# Substitutions in a minibinder against D,D-heptose 1,7-bisphosphate phosphatase

The target is D,D-heptose 1,7-bisphosphate phosphatase from Eubacteriales.

Target sequence: MKVVFLDRDGTIIEDYPDEKWGEVKTPVFLNGAIHTLKRLRESNYEIIILTNQYIINQGIISLEQYYEFTRRLVNILLDNDIVLKDIFFCPHTKEEGCKCYKPKPGLFEQATLKYPNIDLDESLLVGDSFCDIELGNRVGIKTYGINIKSDQFEYIEIESLQKLTDLLDLKEINIK

Starting binder: MEEDFLKWLAKMWRDDVKKLENEEEYEKLYDEMIHMLKLFRPDKSEEEIEEMAKEVGKELREVFEEYIKKQ

All structures and binding effects described here are computed predictions, not measurements.

## Candidate 1: L39S

Predicted affinity with L39S declines from that of the starting design, which serves as the reference. The substitution replaces a hydrophobic side chain in binder helix 2 with a small polar one. Neither design has a reliable binding pose, so contacts cannot explain the decline.

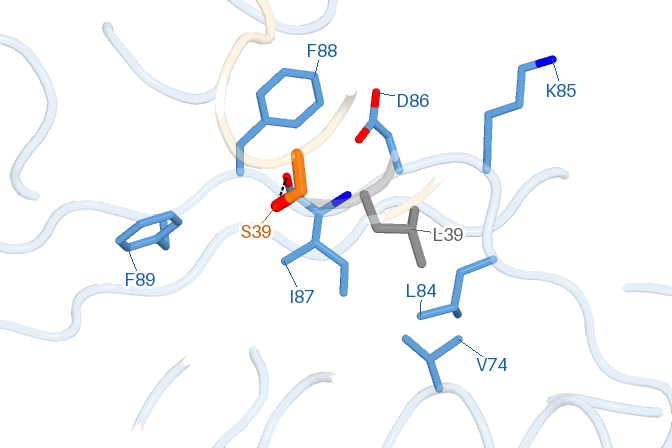
L39S is shown near target V74, L84, D86 and I87, with the old side chain in gray, the new one in orange and target residues in blue. Dashes in these pictures mark polar contacts in a single prediction; the text follows the consensus of the predictions, so the two can differ.

## Candidate 2: P42E

Checked computationally, P42E looks like a downgrade. A rigid proline in a binder loop gives way to a flexible, acidic residue. The binder's placement remains uncertain, leaving the cause open, and the reference is unchanged.

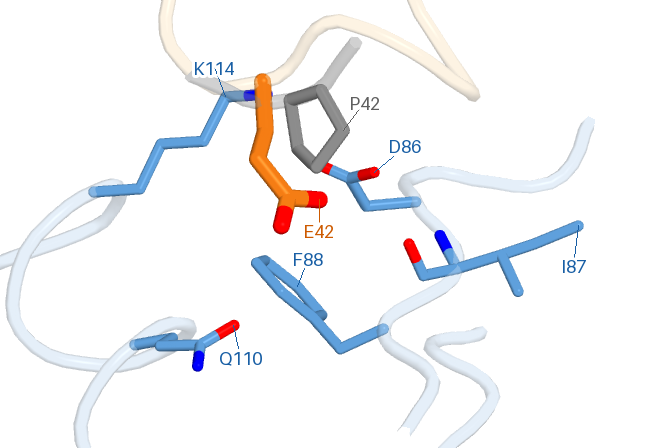
P42E is shown with target F88 and K114.

## Candidate 3: D16M

With D16M in the binder, predicted affinity falls. The substitution removes a negative charge from helix 1, but there is still no dependable pose from which to read contacts. D16 is retained.

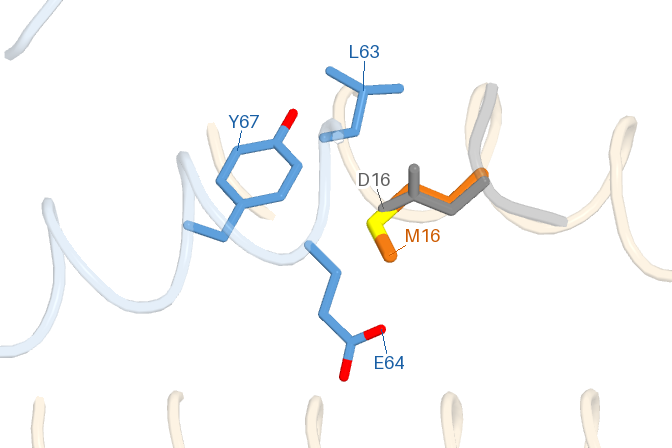
D16M is shown near target L63, E64 and Y67, with the old binder overlaid on the new pose.

## Candidate 4: W8E

W8E is predicted to be strongly stabilizing for binding. The binder now adopts a defined pose, although E8, in helix 1, makes no persistent contact with the target. The gain may therefore come from removing the bulky tryptophan, which could obstruct this pose or favor competing ones. This candidate becomes the reference.

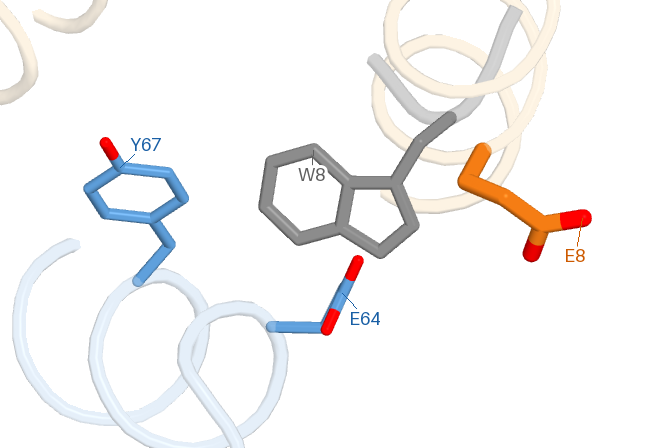
W8E is shown with target E64 and Y67.

## Candidate 5: W13Y

Following W13Y, modelled binding is greatly reduced. In the reference, W13 of binder helix 1 lies against R71 on a target helix, and with tyrosine the pose becomes unreliable. The broad indole ring probably suits the arginine better than a smaller aromatic ring does. W13 is retained.

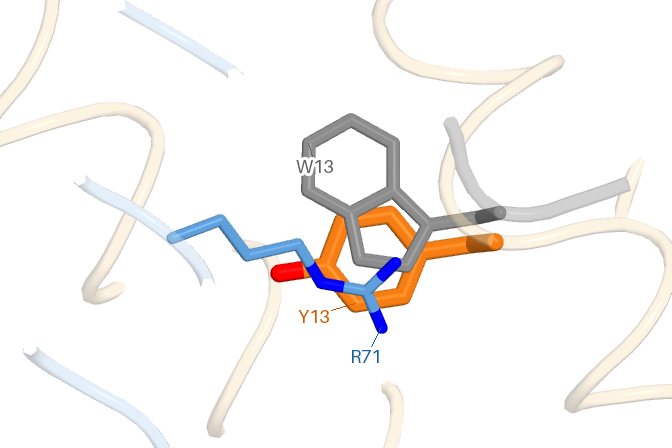
W13Y is shown with target R71.

## Candidate 6: M12W

Predicted affinity with M12W drops far below the reference. M12, in binder helix 1, fits against target Y67, E68 and R71 and forms a backbone hydrogen bond with R71. Tryptophan leaves the binder without a defined pose, plausibly because its rigid ring cannot fit where the flexible methionine does. M12 stays.

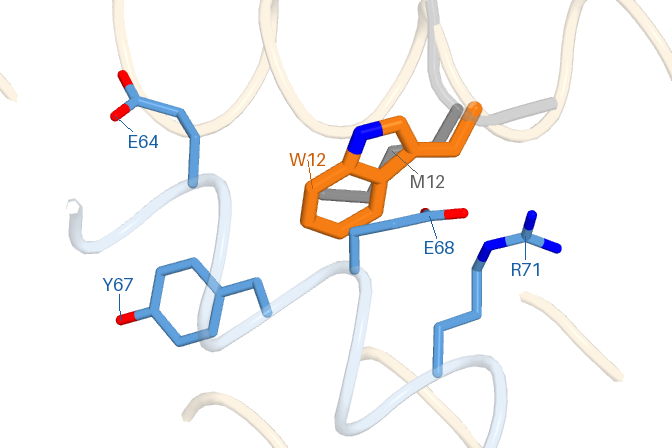
M12W is shown with target Y67, E68 and R71.

## Candidate 7: D16T

In the computed comparison, D16T looks like a major downgrade. Binder D16 forms a salt bridge with target R71, which neutral threonine cannot replace, and the pose is no longer dependable. Together with the decline for D16M, this suggests that the negative charge matters. The substitution is dropped.

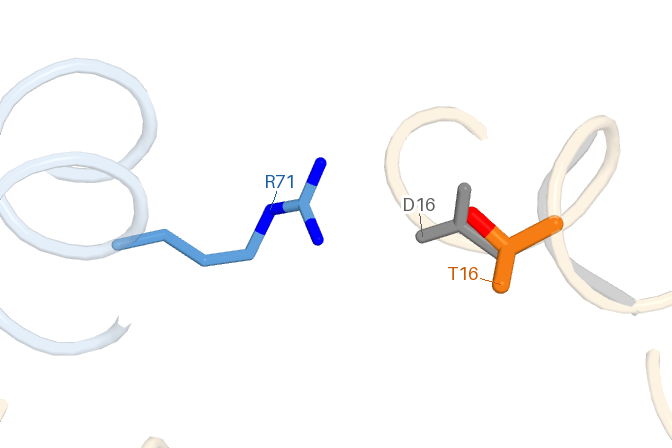
D16T is shown with target R71, with the variant overlaid on the earlier design's pose.

## Candidate 8: E32R

When E32R is introduced, predicted affinity rises. E32, in binder helix 2, has no lasting target contact, whereas R32 forms a salt bridge with target D79, hydrogen-bonds to N75 and rests against L78. Arginine's long, positively charged side chain appears well matched to this partly hydrophobic, partly acidic patch.

Nearby, binder H35 gains contact with target L78, binder M36 with target N75, and binder L39 with target L84, suggesting that helix 2 sits more closely. This candidate, carrying W8E and E32R, becomes the reference.

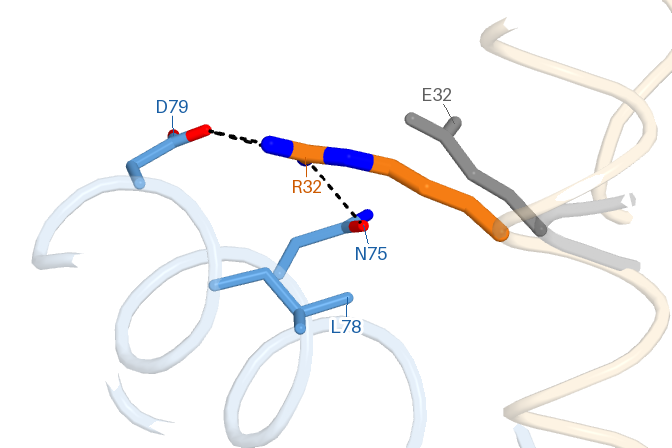
E32R is shown with target N75, L78 and D79.

## Candidate 9: K38H

K38H is predicted to be roughly neutral for binding. Lysine and histidine at this helix 2 position both only graze target D86, so there is probably little interaction to gain or lose. The reference keeps K38.

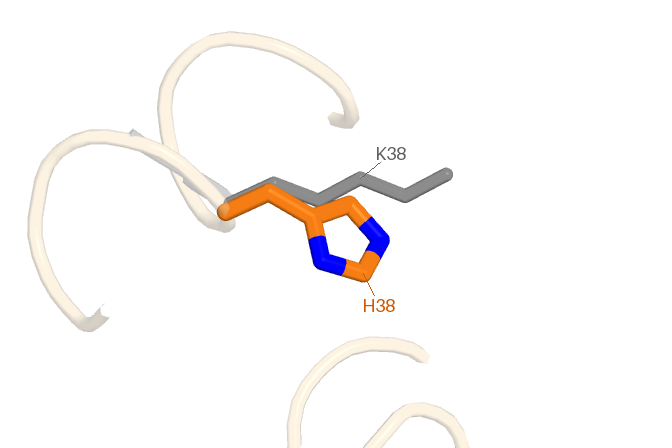
K38H is shown with no target residue close enough to be drawn.

## Candidate 10: E8H

Following E8H, modelled binding is essentially unaltered. In the current reference, binder E8 lies near the similarly charged E64 of the target. Histidine removes that pairing and rests against E64, but any repulsion it relieves appears too weak to matter. E8 is retained.

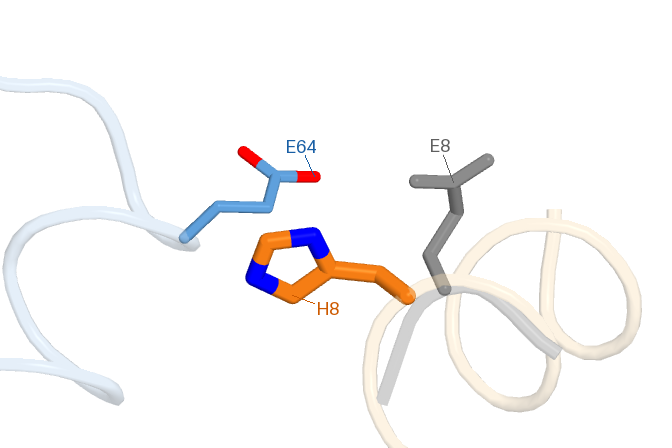
E8H is shown with target E64.

## Candidate 11: W13T

Predicted affinity with W13T declines steeply from the reference. Threonine offers little of the surface that binder W13 presents to target R71, and the pose becomes uncertain. The contacts added by E32R evidently do not compensate, and W13 stays.

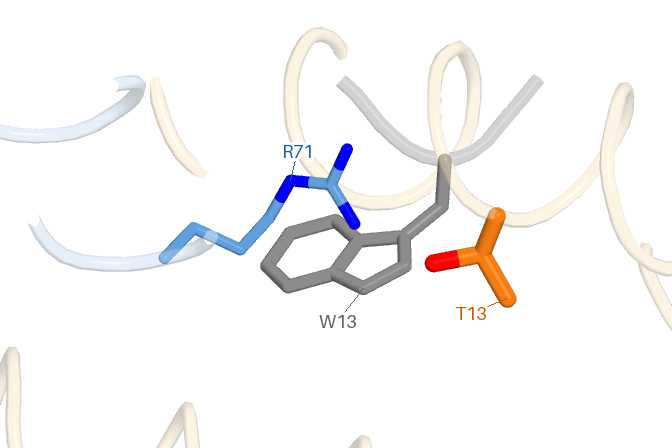
W13T is shown with target R71.

## Candidate 12: M36I

Assessed computationally, M36I looks like an upgrade. M36, in binder helix 2, contacts target R71, V74 and N75. Isoleucine keeps R71 and V74 but gives up N75, while binder F40 gains contact with R71.

The shorter, branched side chain may fit the hydrophobic V74 more snugly and let F40 approach the arginine. This candidate, carrying W8E, E32R and M36I, becomes the reference.

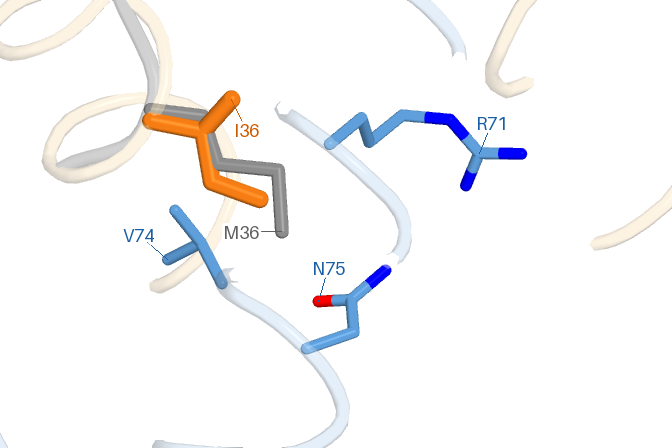
M36I is shown with target R71, V74 and N75.

## Candidate 13: K38H

With K38H placed in the new reference, predicted affinity holds about level. Either side chain again makes only marginal contact with target D86, consistent with a position at the edge of the interface. The substitution is not carried forward.

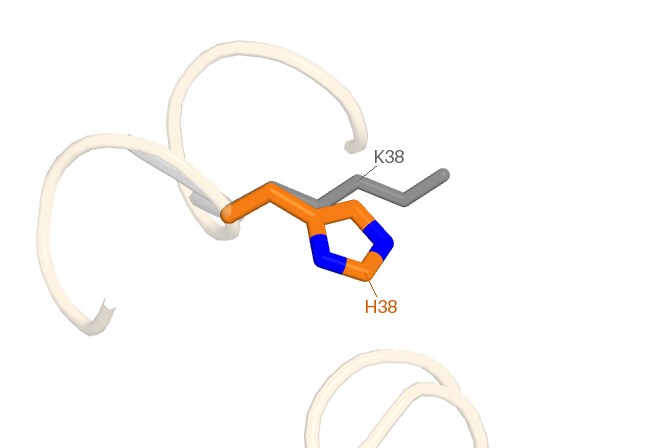
K38H is shown without target residues, as none is near enough to be drawn.

## Candidate 14: W13T

In the reference containing I36, W13T is predicted to be strongly destabilizing for binding. A pose survives this time, but T13 makes no stable target contact in place of the tryptophan's packing against target R71.

Binder M12 now lies against R71, yet loses its backbone hydrogen bond with that residue and its contact with target Y67. Binder L39 also loses target L84. W13 thus seems to help position both helices, and it is retained.

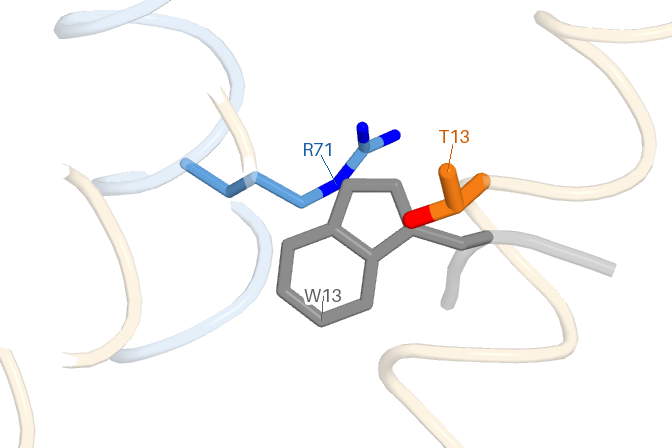
W13T is shown beside target R71.

## Candidate 15: M1S

Following M1S, modelled binding is about the same. Neither residue at the binder's N-terminus engages the target consistently. Binder M12 loses its contact with target E68, apparently at little cost. The reference is unchanged.

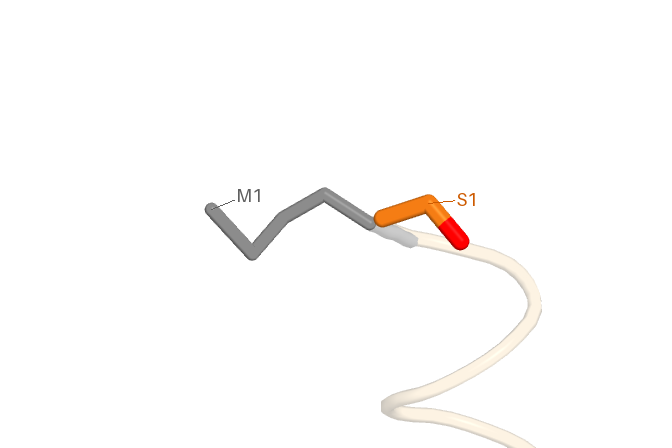
M1S is shown with no target residue near enough to be drawn.

## Candidate 16: W13G

Predicted affinity with W13G falls far short of the reference. Glycine has no side chain to lay against target R71 and may also weaken helix 1. Binder M12 again picks up packing against R71, but binder L39 loses target L84, and binder P42 loses both its contact with target F88 and its backbone hydrogen bond with target K114. As with threonine, the disruption extends well beyond position 13. W13 stays.

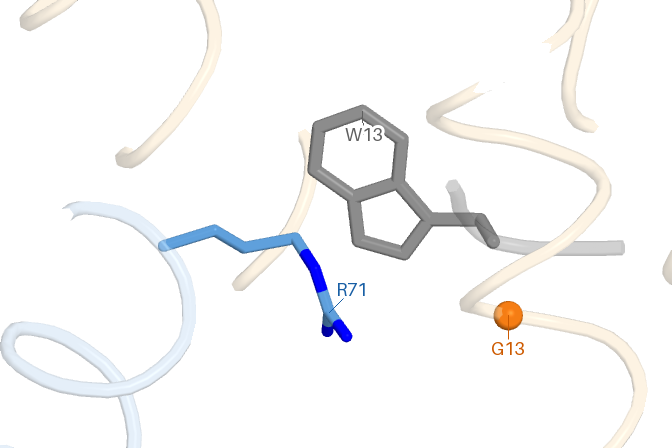
W13G is shown with target R71.

## Candidate 17: E8R

Checked computationally, E8R looks like an even trade. Binder E8 only brushes target E64 in this reference, whereas R8 forms a salt bridge with it. The pair may be too exposed to solvent to contribute much. The reference keeps E8.

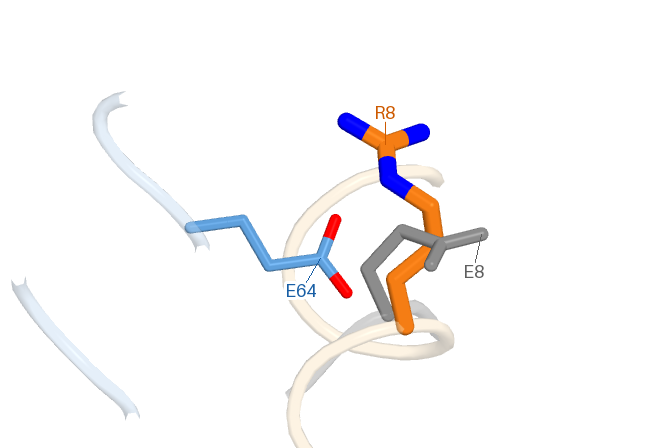
E8R is shown with target E64.

## Candidate 18: E8K

When E8K is introduced, predicted affinity stays about level. K8 replaces the glutamate's marginal contact with both packing and a salt bridge against target E64, yet is not carried forward. Glutamate, histidine, arginine and lysine all fare similarly here, supporting the inference that W8E helps chiefly by removing tryptophan.

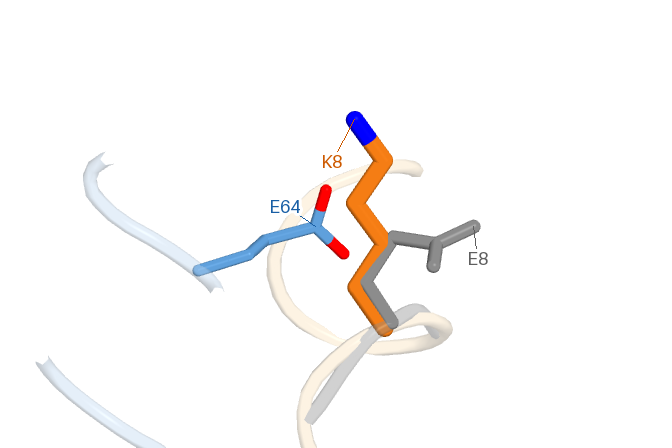
E8K is shown with target E64.

## Final design

The best design overall is candidate 12, which carries W8E, E32R and M36I. Its predicted binding is far better than that of the starting design, and its interface is modelled with confidence.

Final binder: MEEDFLKELAKMWRDDVKKLENEEEYEKLYDRMIHILKLFRPDKSEEEIEEMAKEVGKELREVFEEYIKKQ

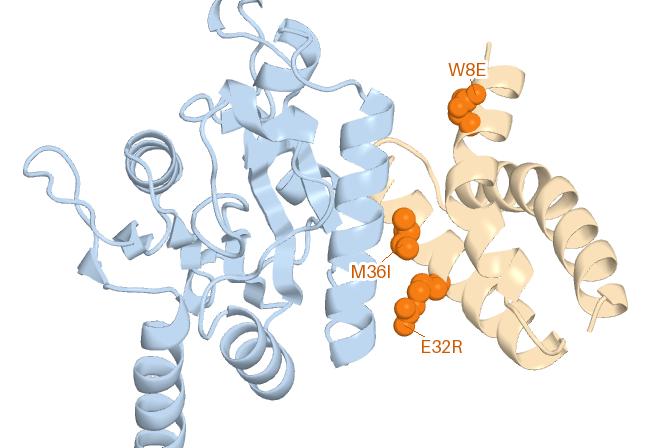
The final complex is shown with the target in pale blue, the binder in pale orange and the side chains that differ from the start as orange spheres.

## What the predictions favor

The predictions favor a binder that surrounds target R71. Helix 1 supplies tryptophan at position 13 to pack against it, aspartate at 16 to pair with its charge, and a flexible methionine at 12 that also covers target Y67 and E68. Binder F5 adds contact with Y67, though it is not varied here.

On helix 2, the favored residues are arginine at 32, reaching target L78 and D79, and a compact hydrophobic isoleucine at 36, against target R71 and V74. Binder H35 meets target L78, and binder F40 meets target Y67, T70 and R71, with neither tested by substitution. Binder L39 extends the interface across target V74, L84, D86 and I87, and binder P42 reaches target F88 and K114. Both appear worth keeping, although their polar replacements are tested only in a design without a reliable pose.

The changes to avoid in the binder are shrinking W13, removing the charge of D16, and placing tryptophan at 8 or 12. Positions 1 and 38 tolerate the substitutions tried, and position 8 accepts several polar residues, with no predicted benefit from a salt bridge to target E64.